The target is a periplasmic protein from Neisseriaceae.

Target sequence: MNKKTALLAALALTAAVHTASAKDIKIQENSAGLDETLTQNLANTAVSMGVKEPLTIKKSGDGVSISGSNATRCNIKLNDGKIAGVSCK

Starting binder sequence: DGIEMRMQKPDDGNPLLKVRFKKDDNREIKIYIFKDDDGNYRFKGEDNNDPDIYPHGKKFKFDELKKEIRKFLKKHGISDKVIDHFLNLLKYFL

This is the structural model for those sequences.
């Protein structure tokens, strides 16, 4: 189980190795379908709240779930594309 | 062990924003932020383990609001790192 495509995890490791560590928040998966500016704001918010890169950003119900390499994760409620709530733990 | 934080905008807009920090099963720090028709802010701060009624009714501009909330949260034991994260989020709600 822990070995299923460990090579594909190496892809994420490669991103974590920061092939130049340019500076942008590293997002390994973004399936929420939001525009780029909103995605960057949410990613920045999540990092500010302690979610460690690389991030996984997914739709979750009426909002977005952001998780990363640590246990901290955020759930963001959206209303008309605007942030209506944040819960991080 | 991490601190939990929850921020939400009530449906009726009053208060404008509710914030809760939960340090453990019995310790909660709460902040309620209000905005009046002139664009000024007020807040009320509560700590269920050390009652401290922060001045309800004093008005602040946004930068002043953040400064006073930081003072309140520090006094009530919230770390600077958590405070910085929280204050950075306020701009996305207000």

The structures and all effects on binding described here are a prediction model's estimates, presumably reasonable but never measured.

The first design makes the mutation Tyr92Ile in the binder's second helix, where the tyrosine rests against target Ile83. The change is predicted to impair binding. The model cannot place the variant reliably, perhaps because a short, branched side chain lacks the reach of the aromatic ring. The starting sequence remains the parent, the best design so far.

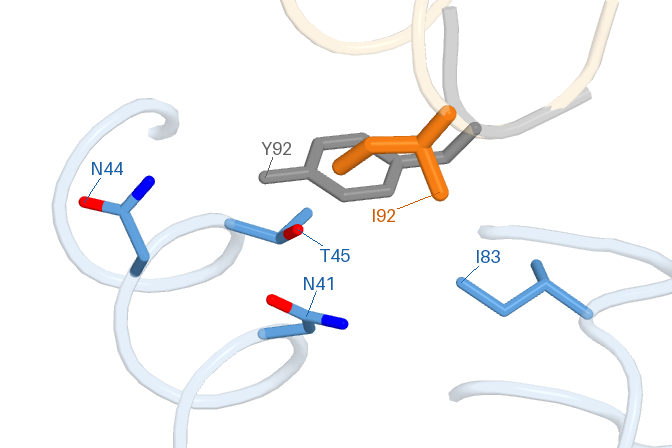
Tyr92Ile is overlaid on the parent's pose near target Asn41, Asn44, Thr45 and Ile83, with the old side chain gray, the new one orange and target residues blue. Each close-up shows one of several predicted models, with close polar atoms joined by dashes; only those that persist from model to model count as bonds in the text.

Met7Tyr alters the binder's first strand, at a residue that forms a backbone hydrogen bond with target Val86. It is computed to be unfavorable and is dropped. No dependable pose emerges. Tyrosine has the same backbone groups, so the likelier problem is fitting a rigid ring where methionine can flex.

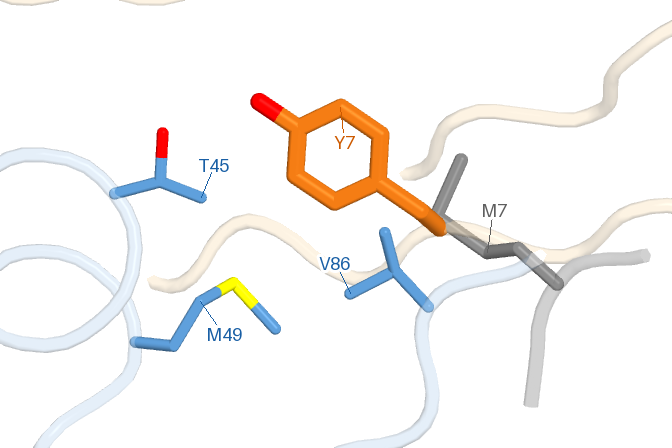
Met7Tyr is shown with target Thr45, Met49 and Val86.

His76Gln replaces a residue in the binder's first helix that has no lasting contact with the target. This mutation is predicted to improve binding, and the design becomes the parent. Gln76 also stays clear of the target, so direct contacts do not explain the gain.

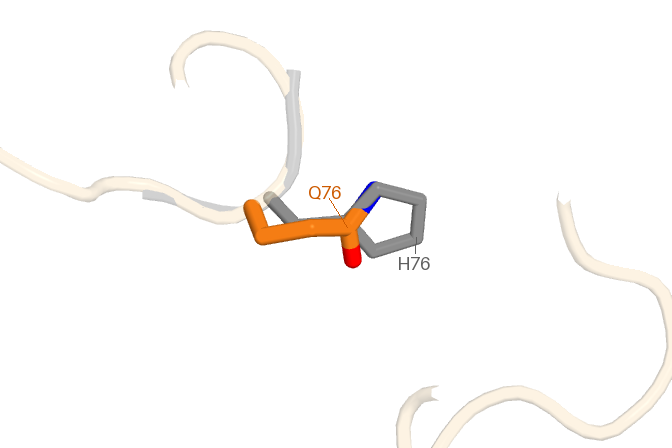
His76Gln is shown with the earlier binder overlaid on the new pose and no target residue near enough to draw.

Asp1Glu/Gln8Lys/Leu89Glu changes three binder positions. Asp1 has no stable partner, Gln8 grazes target Ala84 and Gly85, and Leu89 lies against Asn41, Leu42 and Thr45 of the target helix. The combination is computed to be strongly unfavorable and is discarded. Its placement is uncertain. Burying a carboxylate in place of leucine is a plausible cost, although the mutations cannot be judged separately.

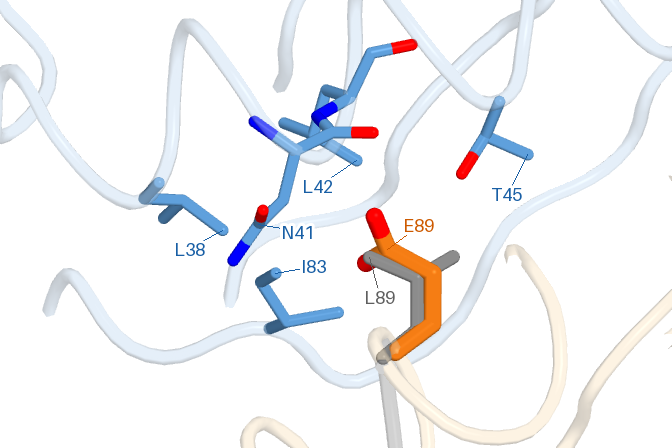
Leu89Glu is overlaid on the parent's pose beside target Leu38, Asn41, Leu42, Thr45 and Ile83.

Phe93Leu acts on a binder ring that covers the target strand from Ile83 through Val86. The model predicts that it impairs binding, so the phenylalanine stays. No convincing complex forms. Leucine is also hydrophobic, which suggests that the ring's breadth and flatness matter, particularly over target Gly85, where the lack of a side chain exposes the backbone.

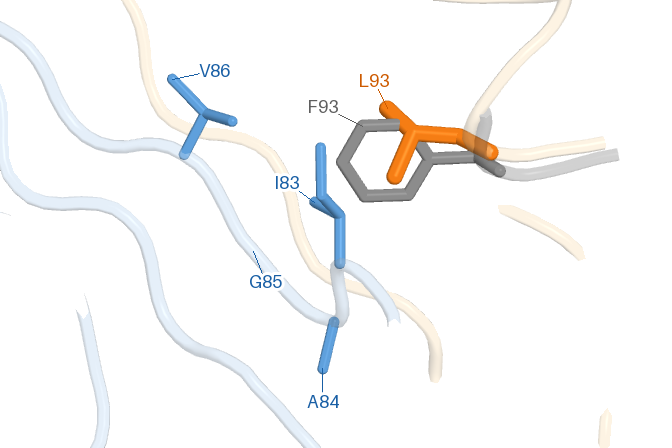
Phe93Leu is overlaid on the parent's pose at target Ile83, Ala84, Gly85 and Val86.

The next design is Met7Thr/Leu89Phe/Tyr92Glu. In the parent, Met7 both pairs with and leans on target Val86, Leu89 meets the target helix, and Tyr92 contacts target Leu38, Asn41 and Ile83 while hydrogen bonding to Asn41. Together the mutations are predicted to impair binding severely, and none is kept. The pose is unresolved. Lost nonpolar surface at binder positions 7 and 92 and extra bulk at 89 could each contribute.

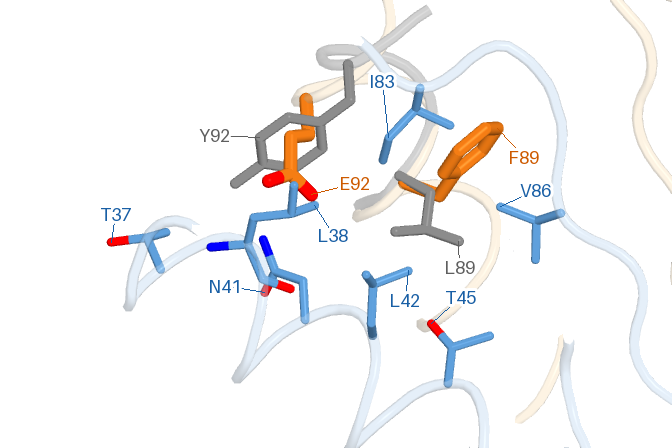
Leu89Phe and Tyr92Glu are overlaid on the parent's pose near target Leu38, Asn41, Leu42, Thr45 and Ile83.

In Lys9Arg/Lys81Arg/Leu89Gln, the original Lys9 makes a backbone hydrogen bond with target Ala84, Lys81 touches target Ser48, and Leu89 sits by target Asn41, Leu42 and Thr45. This set is computed to be highly unfavorable, leaving the parent in place. The model finds no clear arrangement for it. Both arginines preserve charge, so suspicion falls on the polar amide at position 89, without proof.

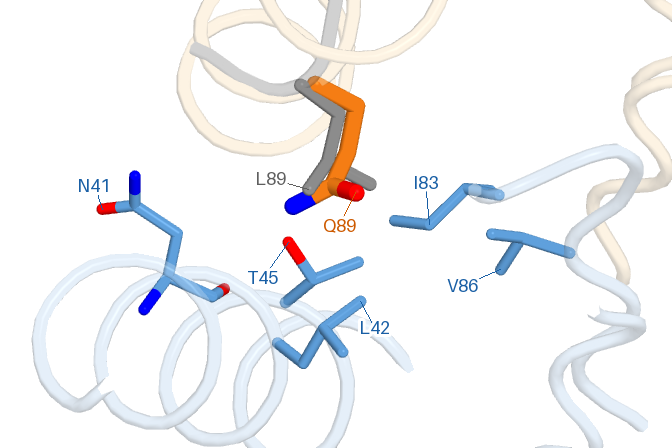
Leu89Gln is overlaid on the parent's pose among target Asn41, Leu42, Thr45, Ile83 and Val86.

Asp1Ser/Lys81Asn/Phe93Ser replaces the binder's free first residue, the lysine beside target Ser48 and the ring over target Ile83 to Val86. The design is predicted to impair binding and is set aside. Its contacts cannot be assigned with confidence. Serine would leave much of the target strand uncovered, consistent with the result for Phe93Leu, though the other mutations may play a part.

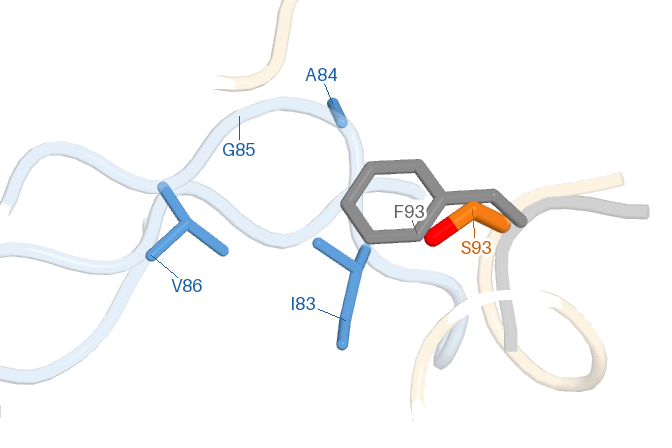
Phe93Ser is shown against target Ile83, Ala84, Gly85 and Val86.

Asp1Asn changes only the binder's first residue, which has no persistent target contact. It is predicted to improve binding greatly and is carried forward. Asn1 just brushes target Gly50, too little to explain so large an effect. Removing the negative charge may help, but the earlier glutamate and serine came with other mutations and cannot test that idea.

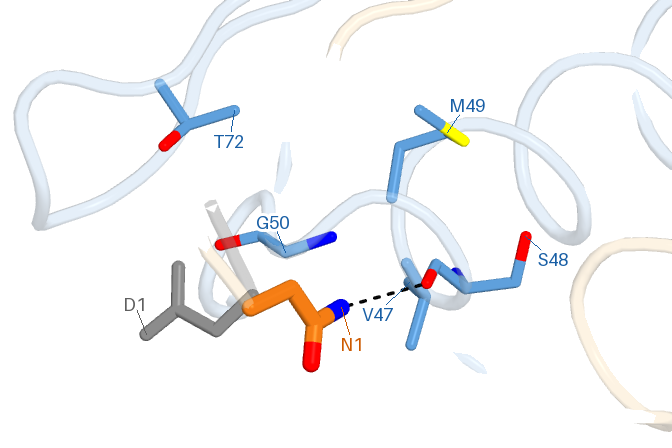
Asp1Asn is shown near target Val47, Ser48, Met49, Gly50 and Thr72.

Ile3Ala/Lys81Tyr/Tyr92Ala involves the binder's Ile3, which rests on target Met49, Lys81 beside target Ser48, and Tyr92, which spans target Leu38, Asn41 and Ile83. The result is computed to be very unfavorable and is not retained. The variant has no well-defined position. The alanines probably strip packing from both ends of the interface, and Ala92 cannot supply tyrosine's hydrogen-bonding hydroxyl.

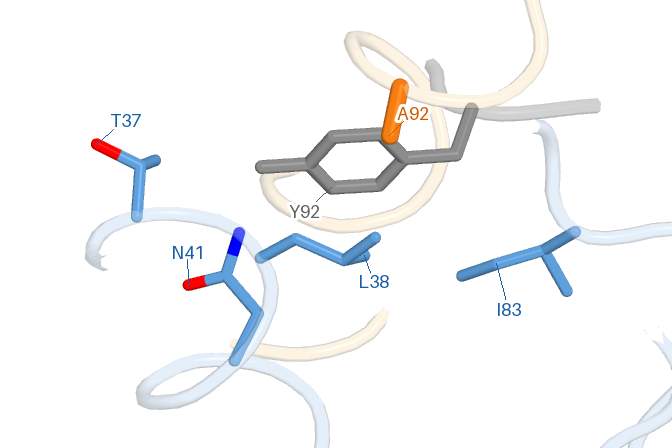
Tyr92Ala is shown with target Thr37, Leu38, Asn41 and Ile83.

With Met5Ala/Leu89Phe/Phe93His, the mutations reach a methionine that contacts target Met49 and pairs through its backbone with target Cys88, along with Leu89 on the target helix and Phe93 on the target strand. They are predicted to impair binding sharply and are abandoned. No trustworthy pose remains. A cavity at binder position 5, crowding at 89 and a more polar ring at 93 are all possible causes.

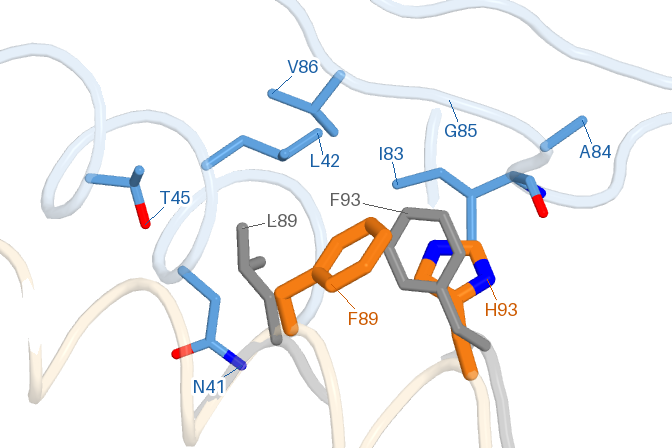
Leu89Phe and Phe93His are overlaid on the parent's pose near target Asn41, Leu42, Thr45 and Ile83 to Val86.

Ile78Leu exchanges isomers in a binder loop with no regular target contact. It is computed to be about neutral, and the parent keeps isoleucine. Leu78 likewise stays off the target. A hydrogen bond involving backbone appears between binder His85 and target Thr45, but brings no evident benefit.

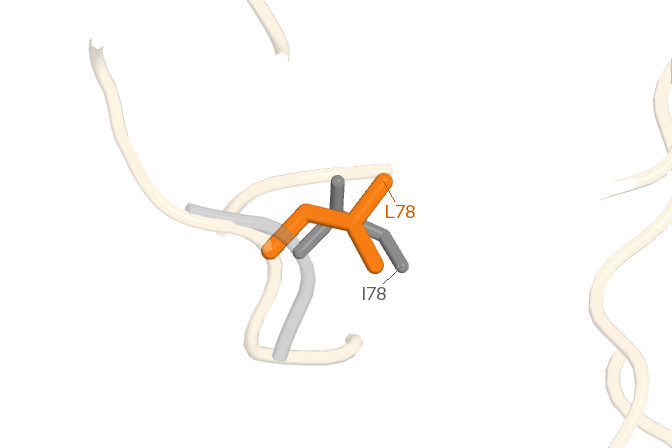
Ile78Leu is shown with no target residue close enough to draw.

Lys81Glu reverses the charge of the binder residue lying against target Ser48. Predicted binding is essentially unchanged, so the parent stands. Glu81 touches the same serine, suggesting that this contact with an uncharged partner is indifferent to the sign of the charge.

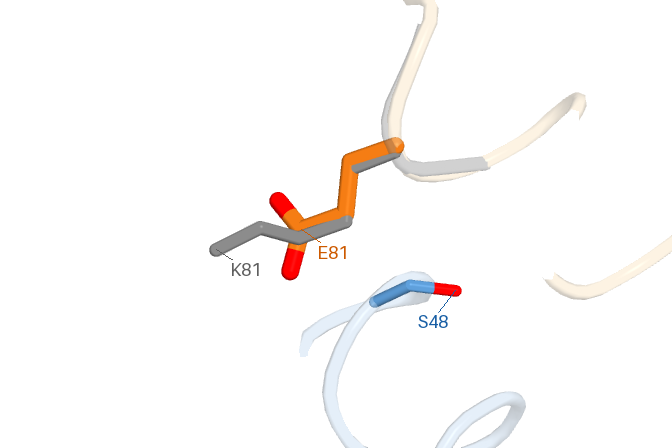
Lys81Glu is shown beside target Ser48.

Met5Val/His85Tyr/Leu89Thr alters the binder's Met5, next to target Met49 and Cys88, His85, against target Asn44, Thr45 and Ser48, and Leu89, a turn farther along the helix. The design is computed to be markedly unfavorable and goes no further. The model cannot settle on a complex. Valine and threonine shorten nonpolar contacts, while tyrosine may crowd the target helix, and their separate effects are unknown.

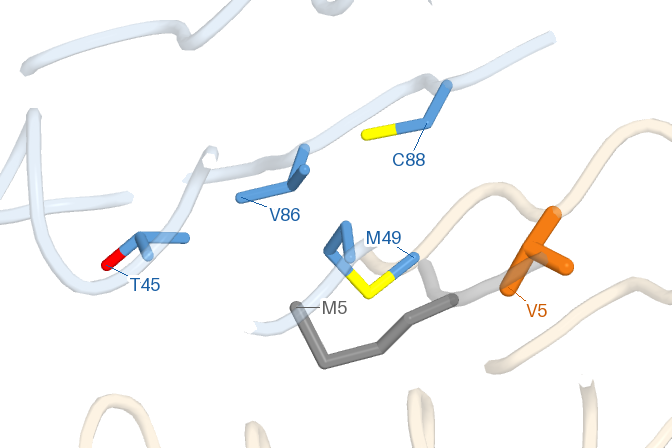
Met5Val is shown with target Thr45, Met49, Val86 and Cys88.

Asp80Lys/Lys81Glu/His85Asn lies wholly in the binder's second helix. Asp80 has no steady partner, Lys81 meets target Ser48, and His85 contacts target Asn44, Thr45 and Ser48. The combination is predicted to improve binding and becomes the parent. Lys80 remains off the target, Glu81 keeps the serine contact, and Asn85 lies against Asn44 and Thr45 while hydrogen bonding to Ser48. A compact amide plausibly suits this polar patch. Lys81Glu alone was neutral, but a contribution from Lys80 or the combined charge swap cannot be excluded.

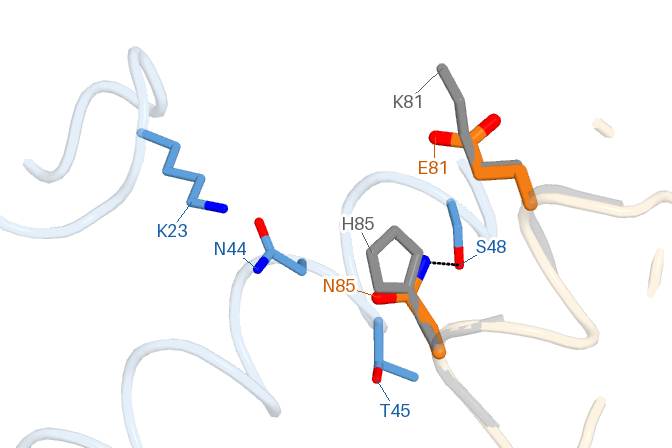
His85Asn and Lys81Glu are shown with target Lys23, Asn44, Thr45 and Ser48.

Val82Tyr/Tyr92Val/Phe93Leu replaces a binder valine nestled against target Ser48 and Met49, the tyrosine at target Leu38, Asn41 and Ile83, and the phenylalanine over the target strand. It is predicted to impair binding heavily, and the parent is retained. The binding mode is indeterminate. Losing both rings probably matters, since each position has already fared worse with an aliphatic replacement alone, and Tyr82 may add crowding.

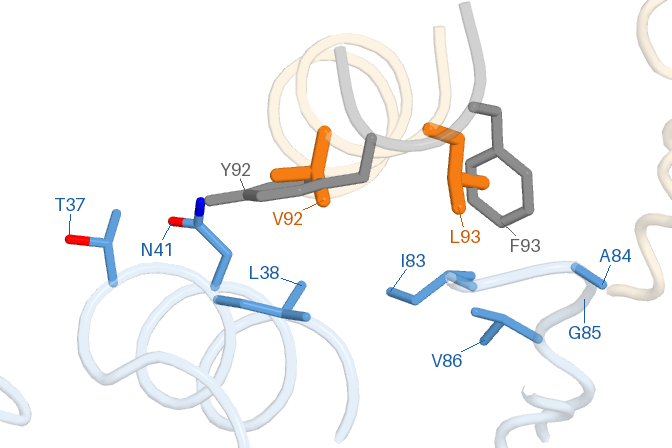
Phe93Leu and Tyr92Val are overlaid on the parent's pose near target Leu38, Asn41 and Ile83 to Val86.

In Met5Tyr/Lys9Trp/Asn85Ser, the outgoing Met5 and Lys9 form backbone hydrogen bonds with target Cys88 and Ala84 and touch target Met49 and Ala84, respectively, while Asn85 bonds to target Ser48. These mutations are computed to be strongly unfavorable and are rejected. No reliable pose is obtained. Large rings may disturb the strand pairing, and serine may be too short to stand in for asparagine.

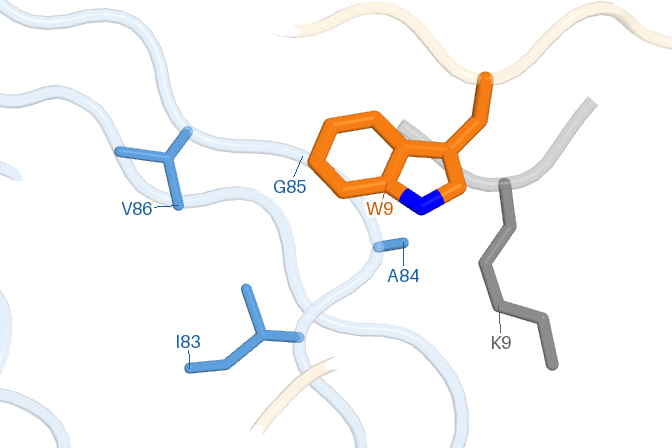
Lys9Trp is shown by target Ile83, Ala84, Gly85 and Val86.

Ile3Glu/Glu81Ala/Leu89Val changes the binder residues facing target Met49, target Ser48 and the target patch of Asn41, Leu42 and Thr45, respectively. The model predicts that this greatly impairs binding, and the parent carries on. The variant's placement is doubtful. A charge beside methionine and a shorter side chain at 89 could both weaken hydrophobic packing.

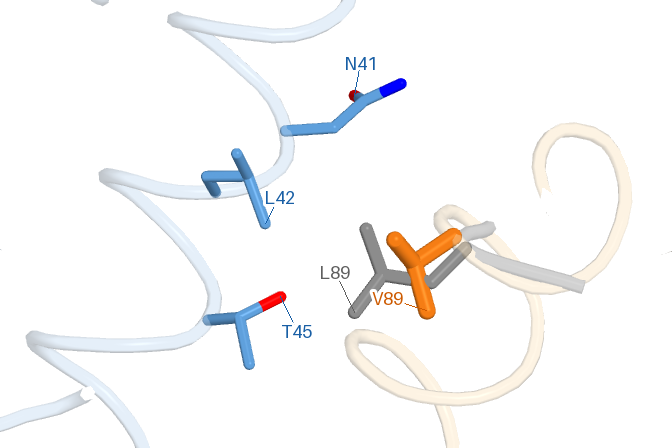
Leu89Val is overlaid on the parent's pose at target Asn41, Leu42 and Thr45.

Ile3Leu/Arg6Val/Arg27Asp involves the binder's Ile3 on target Met49, Arg6, which only skims target Val86 and Ser87, and Arg27, which has no consistent target contact. The design is computed to be favorable and is adopted. Leu3 preserves the methionine contact, and Val6 now rests on target Ser87. Valine suits a strand, and reduced positive charge may help near target Lys89, although binder Arg20 now lies close to that like charge. No single mutation can be credited.

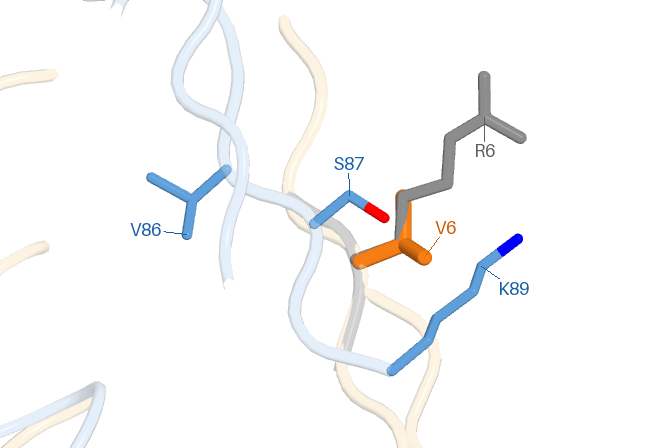
Arg6Val is shown with target Val86, Ser87 and Lys89.

This last design is the best overall. It carries Asp1Asn/Ile3Leu/Arg6Val/Arg27Asp/His76Gln/Asp80Lys/Lys81Glu/His85Asn, has a confidently modelled interface and is predicted to bind far better than the starting binder.

Final binder sequence: NGLEMVMQKPDDGNPLLKVRFKKDDNDEIKIYIFKDDDGNYRFKGEDNNDPDIYPHGKKFKFDELKKEIRKFLKKQGISKEVIDNFLNLLKYFL

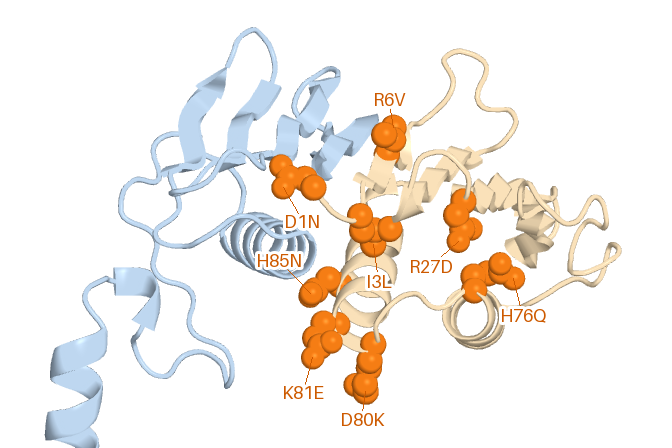
The final complex shows the target in pale blue and the binder in pale orange, with side chains that differ from the start as orange spheres.

The predictions favor a binder that pairs a strand with the target's terminal strand and lays a helix against the target helix. Binder Met5, Met7 and Lys9 make backbone hydrogen bonds with target Cys88, Val86 and Ala84, while Val6 and Glu4 rest on target Ser87 and Lys89. Flexible methionine is preferred to tyrosine at position 7. Binder Leu3, Met5 and Val82 give target Met49 nonpolar neighbors.

On the binder helix, the favored residues are aromatic at 92 and 93: tyrosine reaches target Leu38 and Ile83 and hydrogen bonds to Asn41, while phenylalanine covers target Ile83 to Val86. Leucine at 89 fits target Asn41, Leu42 and Thr45. Every design replacing it fares much worse, though always with other mutations present. Asparagine at 85 offers hydrogen bonds to target Ser48 and the backbone of Asn44, and position 81 accepts either charge. Asn1 and Gln76 are also favored, for reasons the contacts leave unexplained. The predictions argue against trading the aromatic rings for smaller side chains and, less directly, against placing charges in the nonpolar contacts or adding bulk along the paired strand.